# Designing a nanobody against an FHA domain-containing protein

The target was an FHA domain-containing protein from a Gammaproteobacteria bacterium.

Target sequence: MPKLVLVFEDVAVKEYALARQELLIGRLPEAAISLDDATVSSRHAILESEVARDHSQTFYIRDLSSRNGTYMDGRRILRKPLHHGDEFRIGWSTFRFLASDGRVLQV

Starting nanobody, numbered sequentially along the chain: EVQLVESGGGLVQPGGSLRLSCAASGGTISNSVVGWFRQAPGKEREFVAAISTSTGRTAYADSVKGRFTISADNSKNTAYLQMNSLKPEDTAVYYCAKKRGRVFGDWGQGTLVTVSS

Predicted starting complex, target first:
């Protein structure tokens, strides 16, 4: 099961299960990931997935024209695929994507 | 391997306060991250608060912001959780944990906090 984790000082403190649905990230209380952070837009970004013809799933982080941006590797992004271990920042919050590829993550 | 022992739990009325301690032995809490988690009956363990013992930066779950304060005293090898304005929904076993790599890997046995009239 792919998941998104909230990171504090390089350690995961909270997990969000990614059950193949879109997850809104923002300051709105009804967002799937609601951030108590004044630098975050009400509807800031969305985590979304695409399913390929071979049924593989790719997750993307997409900025929703936020005021302060969504960042990967210190750079503002519009839409980027997420691979295992990739991190992105929204406001003061850092998230890490943990992939679940059935062929790759069978340990 | 660090051993963590929580103390300070108990029965308290709504609106009351408690201070939890997390004493470490067999290793140091310095230059690390210490966190508090809690688990209510029938629920999954959830994050409460964390502190960087090197920088003093903190993080809190939204449900406890403004009411709980995490701190650490490196010289006493101890972390603390000050819990104010307690509510019945704060009733849980509280666990102290220390960072090991990119996860919390060292855990205490927990201390029970019951908030009830």
């Amino acid at each position: 099961m792919p998941k998104l984790v909230l990171v504090f000082e390089d350690v995961a403190v909270k997990e969000y299960a990614l059950a193949r649905q879109e997850l809104l990230i923002g300051r709105l209380p009804e967002a799937a990931i609601s951030l108590d952070d004044a630098t975050v837009s009400s509807r800031h970004a969305i985590l979304e997935s695409e399913v390929a013809r071979d049924h593989s799933q790719t997750f993307y982080i997409r900025d929703l024209s936020s005021r302060n941006g969504t960042y990967m590797d210190g750079r503002r992004i519009l839409r980027k695929p997420l691979h295992h271990g990739d991190e992105f920042r929204i406001g003061w919050s850092t998230f890490r994507f943990l992939a679940s590829d059935g062929r790759v993550l069978q340990v | 391997e660090v051993q963590l022992v929580e103390s300070g739990g108990g029965l308290v009325q709504p609106g009351g306060s408690l201070r939890l301690s997390c004493a470490a032995s067999g290793g140091t809490i310095s230059n690390s991250v210490v966190g508090w988690f809690r688990q209510a009956p029938g629920k999954e363990r959830e994050f409460v608060a964390a502190i960087s013992t090197s920088t003093g930066r903190t993080a809190y779950a939204d449900s406890v912001k403004g009411r709980f304060t995490i701190s650490a005293d490196n010289s006493k090898n101890t972390a603390y959780l000050q819990m104010n304005s307690l509510k019945p929904e704060d009733t849980a076993v509280y666990y102290c944990a220390k960072k090991r790599g990119r996860v919390f890997g060292d855990w205490g046995q927990g201390t029970l906090v019951t908030v009830s009239s």

All structures, and the binding outcomes judged from them, were computed rather than measured.

## 1. I51F/R57V

The I51F/R57V variant seemed, in prediction, to bind less strongly than the starting design, which served as the reference. In CDR2, V57 kept the contact with target F8 but lost arginine's salt bridge to target E9, the likely cost. Binder position 51 only grazed F8 with either side chain.

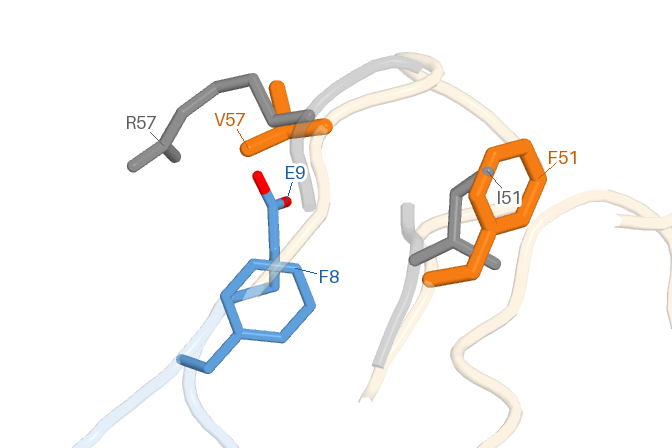
R57V and I51F beside target F8 and E9, with old side chains gray, new ones orange and target residues blue. Dashes in these pictures mark polar contacts in a single prediction; only those that persist from model to model count as bonds in the text.

## 2. V33I/T55Y

When V33I/T55Y was assessed, its predicted binding was weaker than the reference's. In CDR1, I33 met target F8, E9 and V11 just as valine had, while Y55 lost threonine's marginal contact with E9. These small differences did not explain the decline.

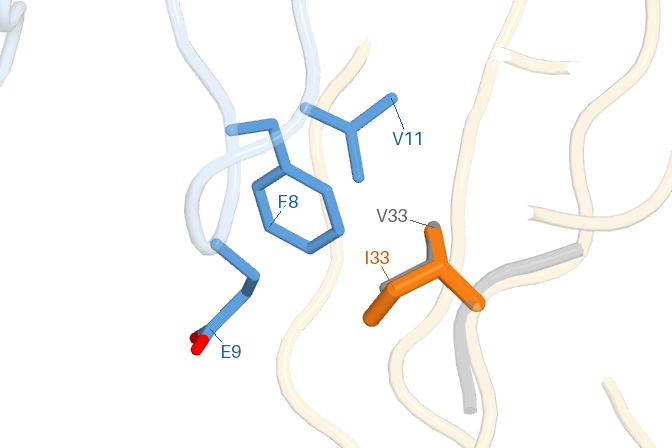
V33I beside target F8, E9 and V11.

## 3. A59R/R102M

Predicted binding under A59R/R102M was improved, and this variant became the reference. In CDR2, R59 kept alanine's contact with target F8, reached L6 and hydrogen-bonded to S93. In CDR3, M102 retained a backbone hydrogen bond with target A12, giving up a salt bridge to D10 but removing a positive charge near target R96. Framework D62 also gained a hydrogen bond to the backbone of target D36. Either change could have supplied the benefit.

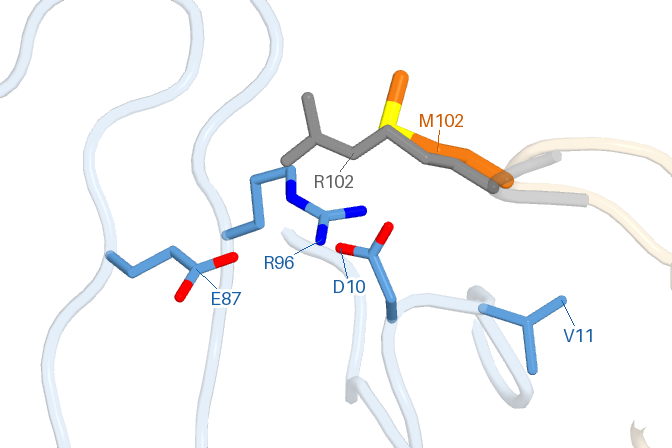
R102M among target D10, V11, E87 and R96.

## 4. A50Y/S52D

The modelled A50Y/S52D variant appeared to bind far less strongly than the reference. Binder A50 had rested against target F8, and S52 against E9. The variant could not be placed reliably, so crowding by tyrosine and repulsion between aspartate and E9 were only plausible explanations.

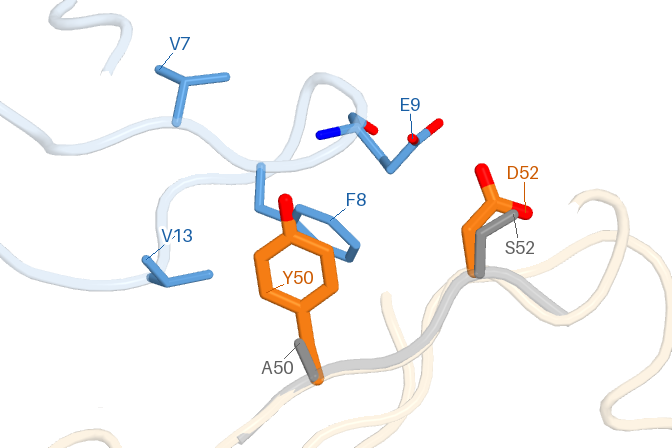
A50Y/S52D laid onto the earlier design's pose, near target V7, F8, E9 and V13.

## 5. I51F/R59Y

For I51F/R59Y, the calculation gave weaker binding than for the reference. Y59 lay against target L6, F8 and V13 but lacked the hydrogen bond to S93, while F51 stayed peripheral. Binder D62 and K65 also lost their bonds to the backbone of target D36. These losses may have outweighed gains elsewhere.

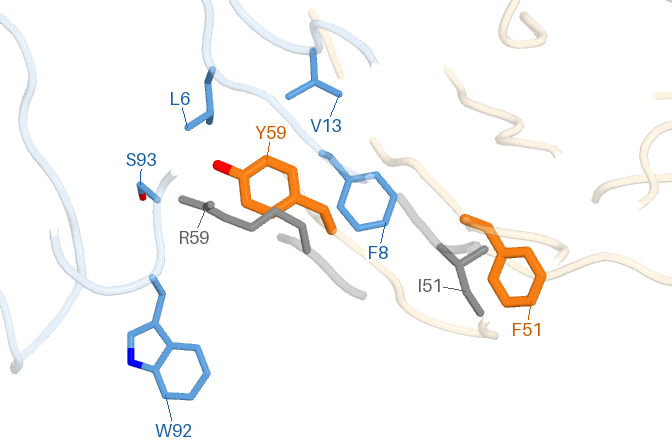
R59Y and I51F with target L6, F8, V13, W92 and S93.

## 6. K99S/V103W

With K99S/V103W, computed binding improved, and both CDR3 changes were carried into the new reference. V103 had only brushed target V11, whereas the broad ring of W103 reached target A12, E15 and L98. Binder M102 also gained contact with L98, and S99 touched V11 as lysine had. Added burial was a plausible cause, though neither change was tested alone.

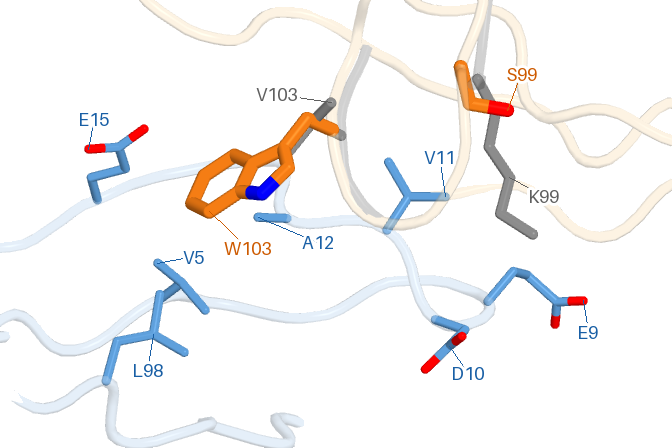
V103W and K99S with target V11, A12, E15, L98 and their neighbours.

## 7. A50E/R59W

The prediction suggested that A50E/R59W bound much more weakly than the reference. The nanobody adopted a different pose, with E50 hydrogen-bonded to target H55 and W59 making no consistent contact. Placing a charge against target F8 and removing arginine's bonds to target S93 and the W92 backbone may have undermined the original arrangement.

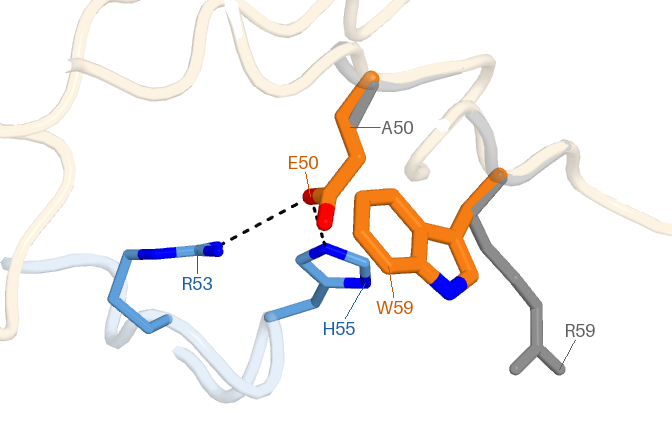
R59W and A50E near target R53 and H55, with the old binder laid onto the new pose.

## 8. T55L/R57K

On assessment, T55L/R57K was predicted to bind about as strongly as the reference, which was retained. K57 preserved the contact with target F8 and the salt bridge to E9, while position 55 remained at the margin. Lysine thus seemed able to stand in for arginine.

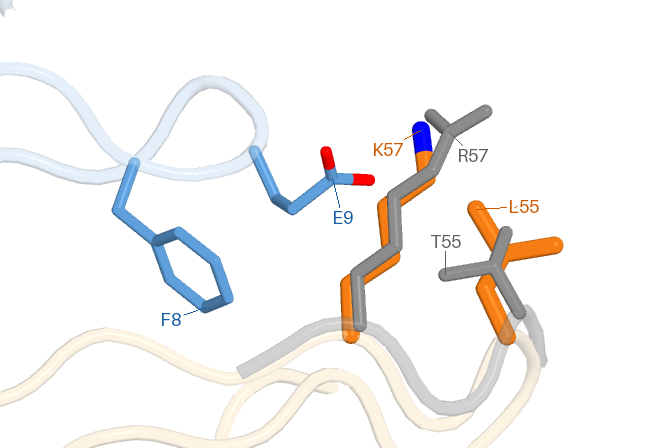
R57K and T55L beside target F8 and E9.

## 9. S52R/F104H

Modelled binding under S52R/F104H was greatly impaired. Binder F104 had covered target V11 and V13, but H104 only skimmed L105 and Q106 in a shifted pose. R52 gained a salt bridge to target E9, which apparently could not offset its own bulk or the lost hydrophobic contacts.

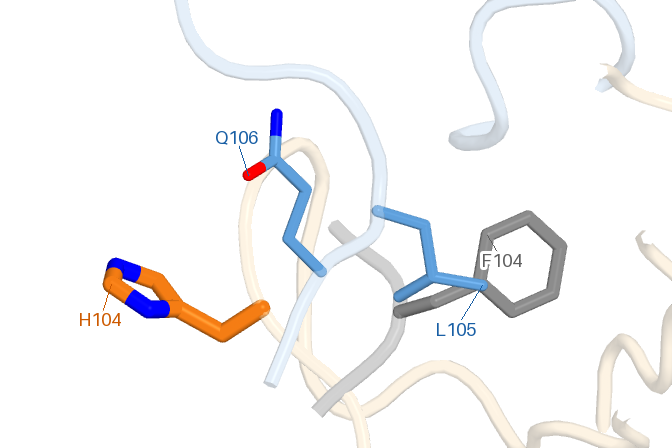
F104H near target L105 and Q106, with the old binder laid onto the new pose.

## 10. V33Q/R59M

The V33Q/R59M variant seemed, by calculation, to bind less strongly than the reference. M59 still lay against target L6 and F8 but lost the hydrogen bonds to W92 and S93. Q33 added contact with target E9, yet brought a polar group beside F8 and V11. Either could have been costly.

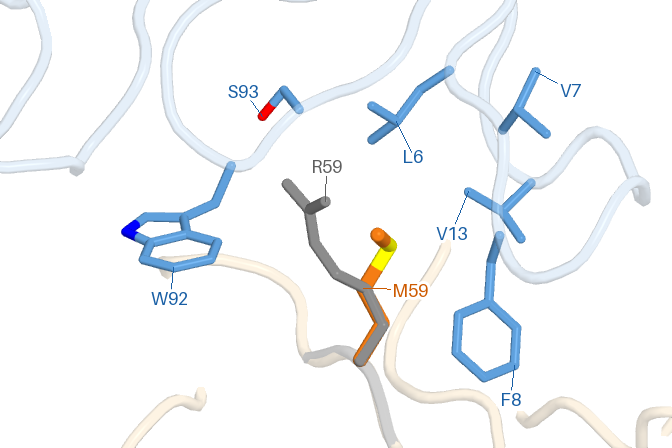
R59M with target L6, F8, W92, S93 and nearby residues.

## 11. A50I/I51V

Assessment of A50I/I51V put its predicted binding far below the reference's. I50 touched target V13 as well as F8, and V51 remained peripheral. Binder S52 and T55 even gained hydrogen bonds to target E9. The contacts did not explain the large drop, though isoleucine may have been too bulky.

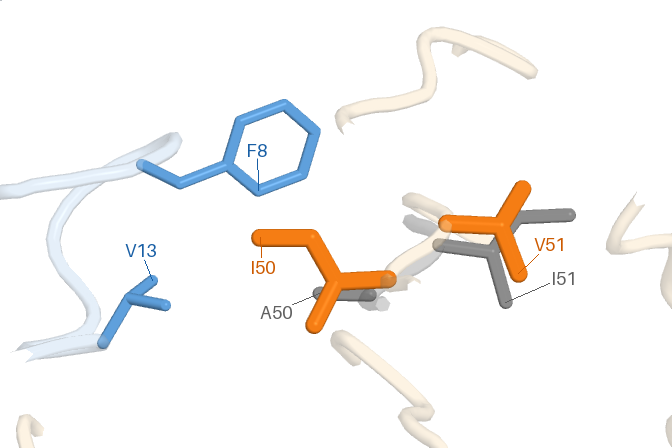
A50I and I51V beside target F8 and V13.

## 12. R57H/R59L

Under R57H/R59L, predicted binding was impaired. H57 replaced the salt bridge to target E9 with a hydrogen bond, as expected of a mostly neutral side chain. L59 kept target F8 but lost L6, W92 and S93. Weaker polar anchoring at both positions probably contributed.

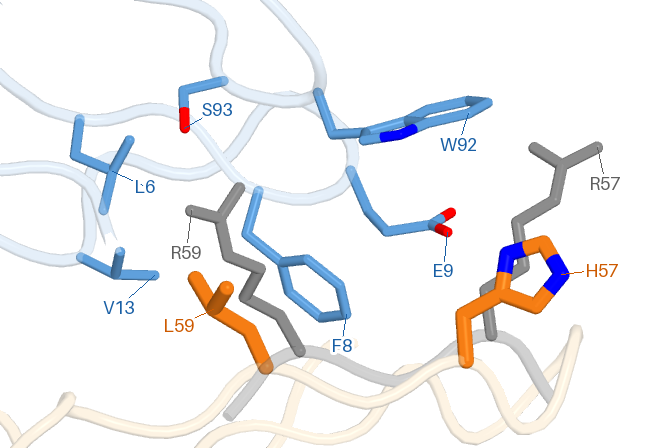
R59L and R57H with target L6, F8, E9, V13, W92 and S93.

## 13. S52G/R59E

In the model, S52G/R59E appeared to bind far more weakly than the reference. G52 had little of serine's contact with target E9, and E59 retained only target F8. Besides losing arginine's hydrogen bonds, the variant brought negative charge to an already acidic site, which may have deepened the loss.

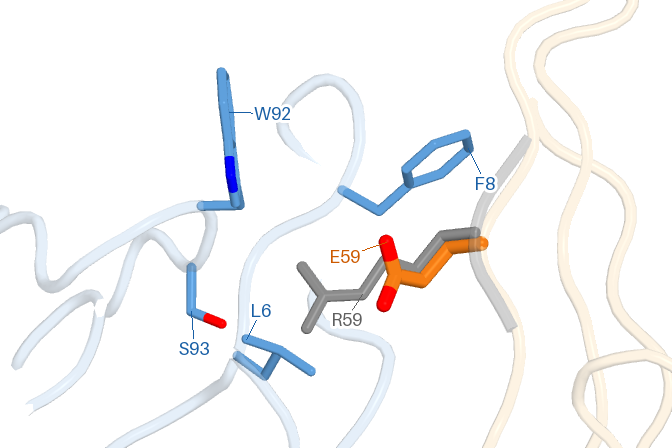
R59E beside target L6, F8, W92 and S93.

## 14. R59A/W103R

When R59A/W103R was evaluated, computed binding fell well short of the reference's. A59 touched only target F8. Binder R103 lost tryptophan's contacts with target A12, E15 and L98, and binder M102 also left L98. Weakening two separate patches together probably explained the size of the decline.

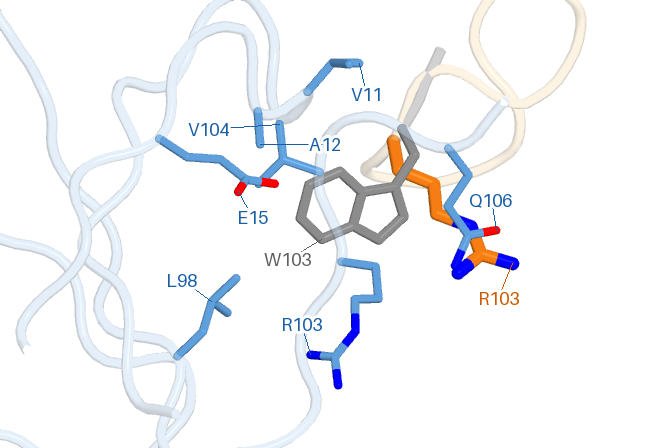
Binder W103R with target V11, A12, E15, L98, V104 and Q106.

## 15. S52I/T55K

Predicted binding with S52I/T55K was sharply reduced. I52 contacted target F8 as well as E9, while K55 hardly reached E9 and formed no salt bridge. Binder R59 lost its bond to the backbone of target W92. The branched isoleucine may have disturbed CDR2, but the contacts explained little of so large an effect.

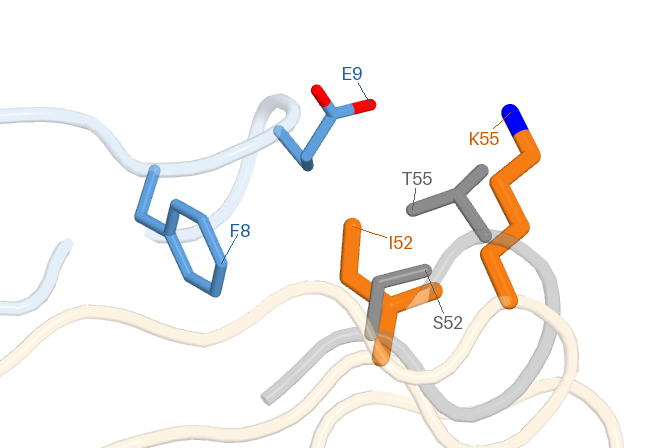
S52I and T55K beside target F8 and E9.

## 16. V33K/S99E

The V33K/S99E variant looked weaker than the reference in predicted binding. K33 reached target E9 without forming a salt bridge and placed a charge near hydrophobic F8 and V11. E99 largely withdrew from V11, perhaps repelled by target E9 and D10.

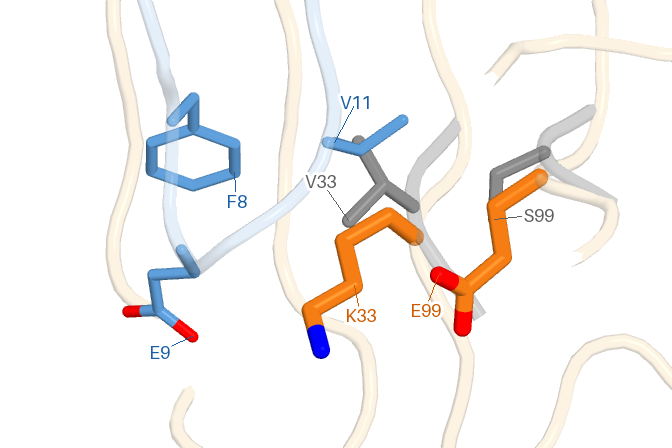
V33K and S99E with target F8, E9 and V11.

## 17. R59F/F104S

For R59F/F104S, the predicted binding was much weaker than the reference's. F59 met target L6, F8 and V13 but could not make arginine's hydrogen bonds, and S104 lost the contacts with target V11 and V13. The pose shifted, as it had with S52R/F104H, suggesting that F104 helped seat the nanobody.

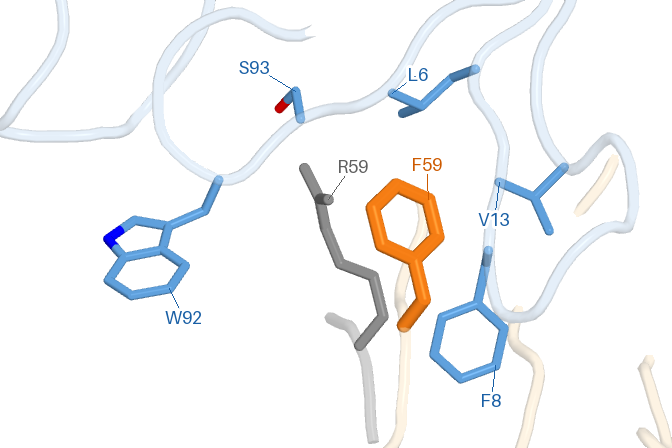
R59F beside target L6, F8, V13, W92 and S93.

## 18. S52M/W103L

Computed binding under S52M/W103L was impaired. M52 added contact with target F8, but L103 only brushed target V11, A12 and Q106, leaving E15 and L98. Leucine was probably too small to span the surface that tryptophan had covered, although the longer residue at 52 may also have mattered.

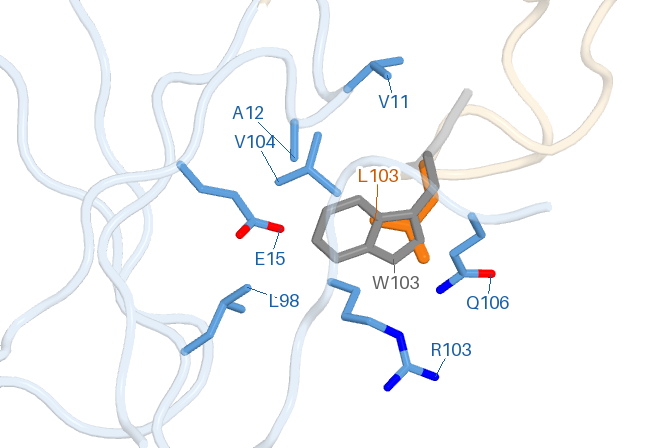
W103L with target V11, A12, E15, L98 and Q106.

## The final design and what the predictions favored

The best design carried A59R/K99S/R102M/V103W, from variants 3 and 6. It was predicted to bind far more strongly than the start, with a confidently modelled interface.

Final sequence: EVQLVESGGGLVQPGGSLRLSCAASGGTISNSVVGWFRQAPGKEREFVAAISTSTGRTRYADSVKGRFTISADNSKNTAYLQMNSLKPEDTAVYYCAKSRGMWFGDWGQGTLVTVSS

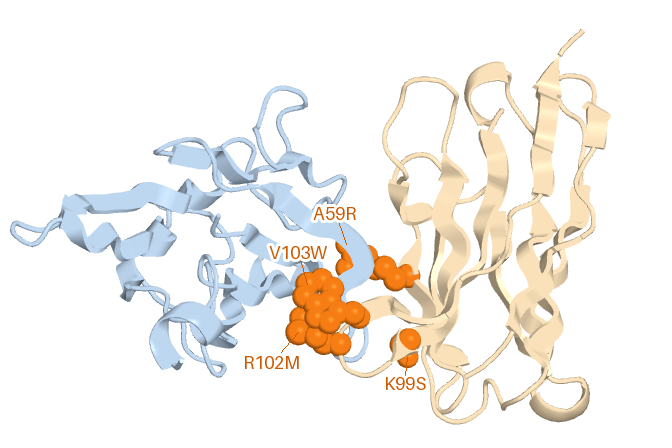
The final complex, with the target pale blue, the binder pale orange and side chains that differ from the start as orange spheres.

Because changes came in pairs, preferences at single positions remained inferences. In CDR2, the predictions favored R59, which lay against target L6 and F8 while hydrogen-bonding to S93 and the W92 backbone. They also favored arginine or lysine at 57 to pair with target E9, and small A50 and S52 beside F8 and E9.

In CDR3, they favored large nonpolar side chains: M102 against target L98 with its backbone bonded to A12, W103 across target A12, E15 and L98, and F104 over target V11 and V13. Binder V33, F47 and S99 added contacts along the target stretch from F8 to V13, while framework D62 and K65 held the backbone of target D36.

The predictions argued against bulk or charge at binder positions 50 and 52, polar replacements at 33 or 104, losing the positive charge at 57, and replacing R59 or W103. Extra contacts alone did not reliably improve predicted binding.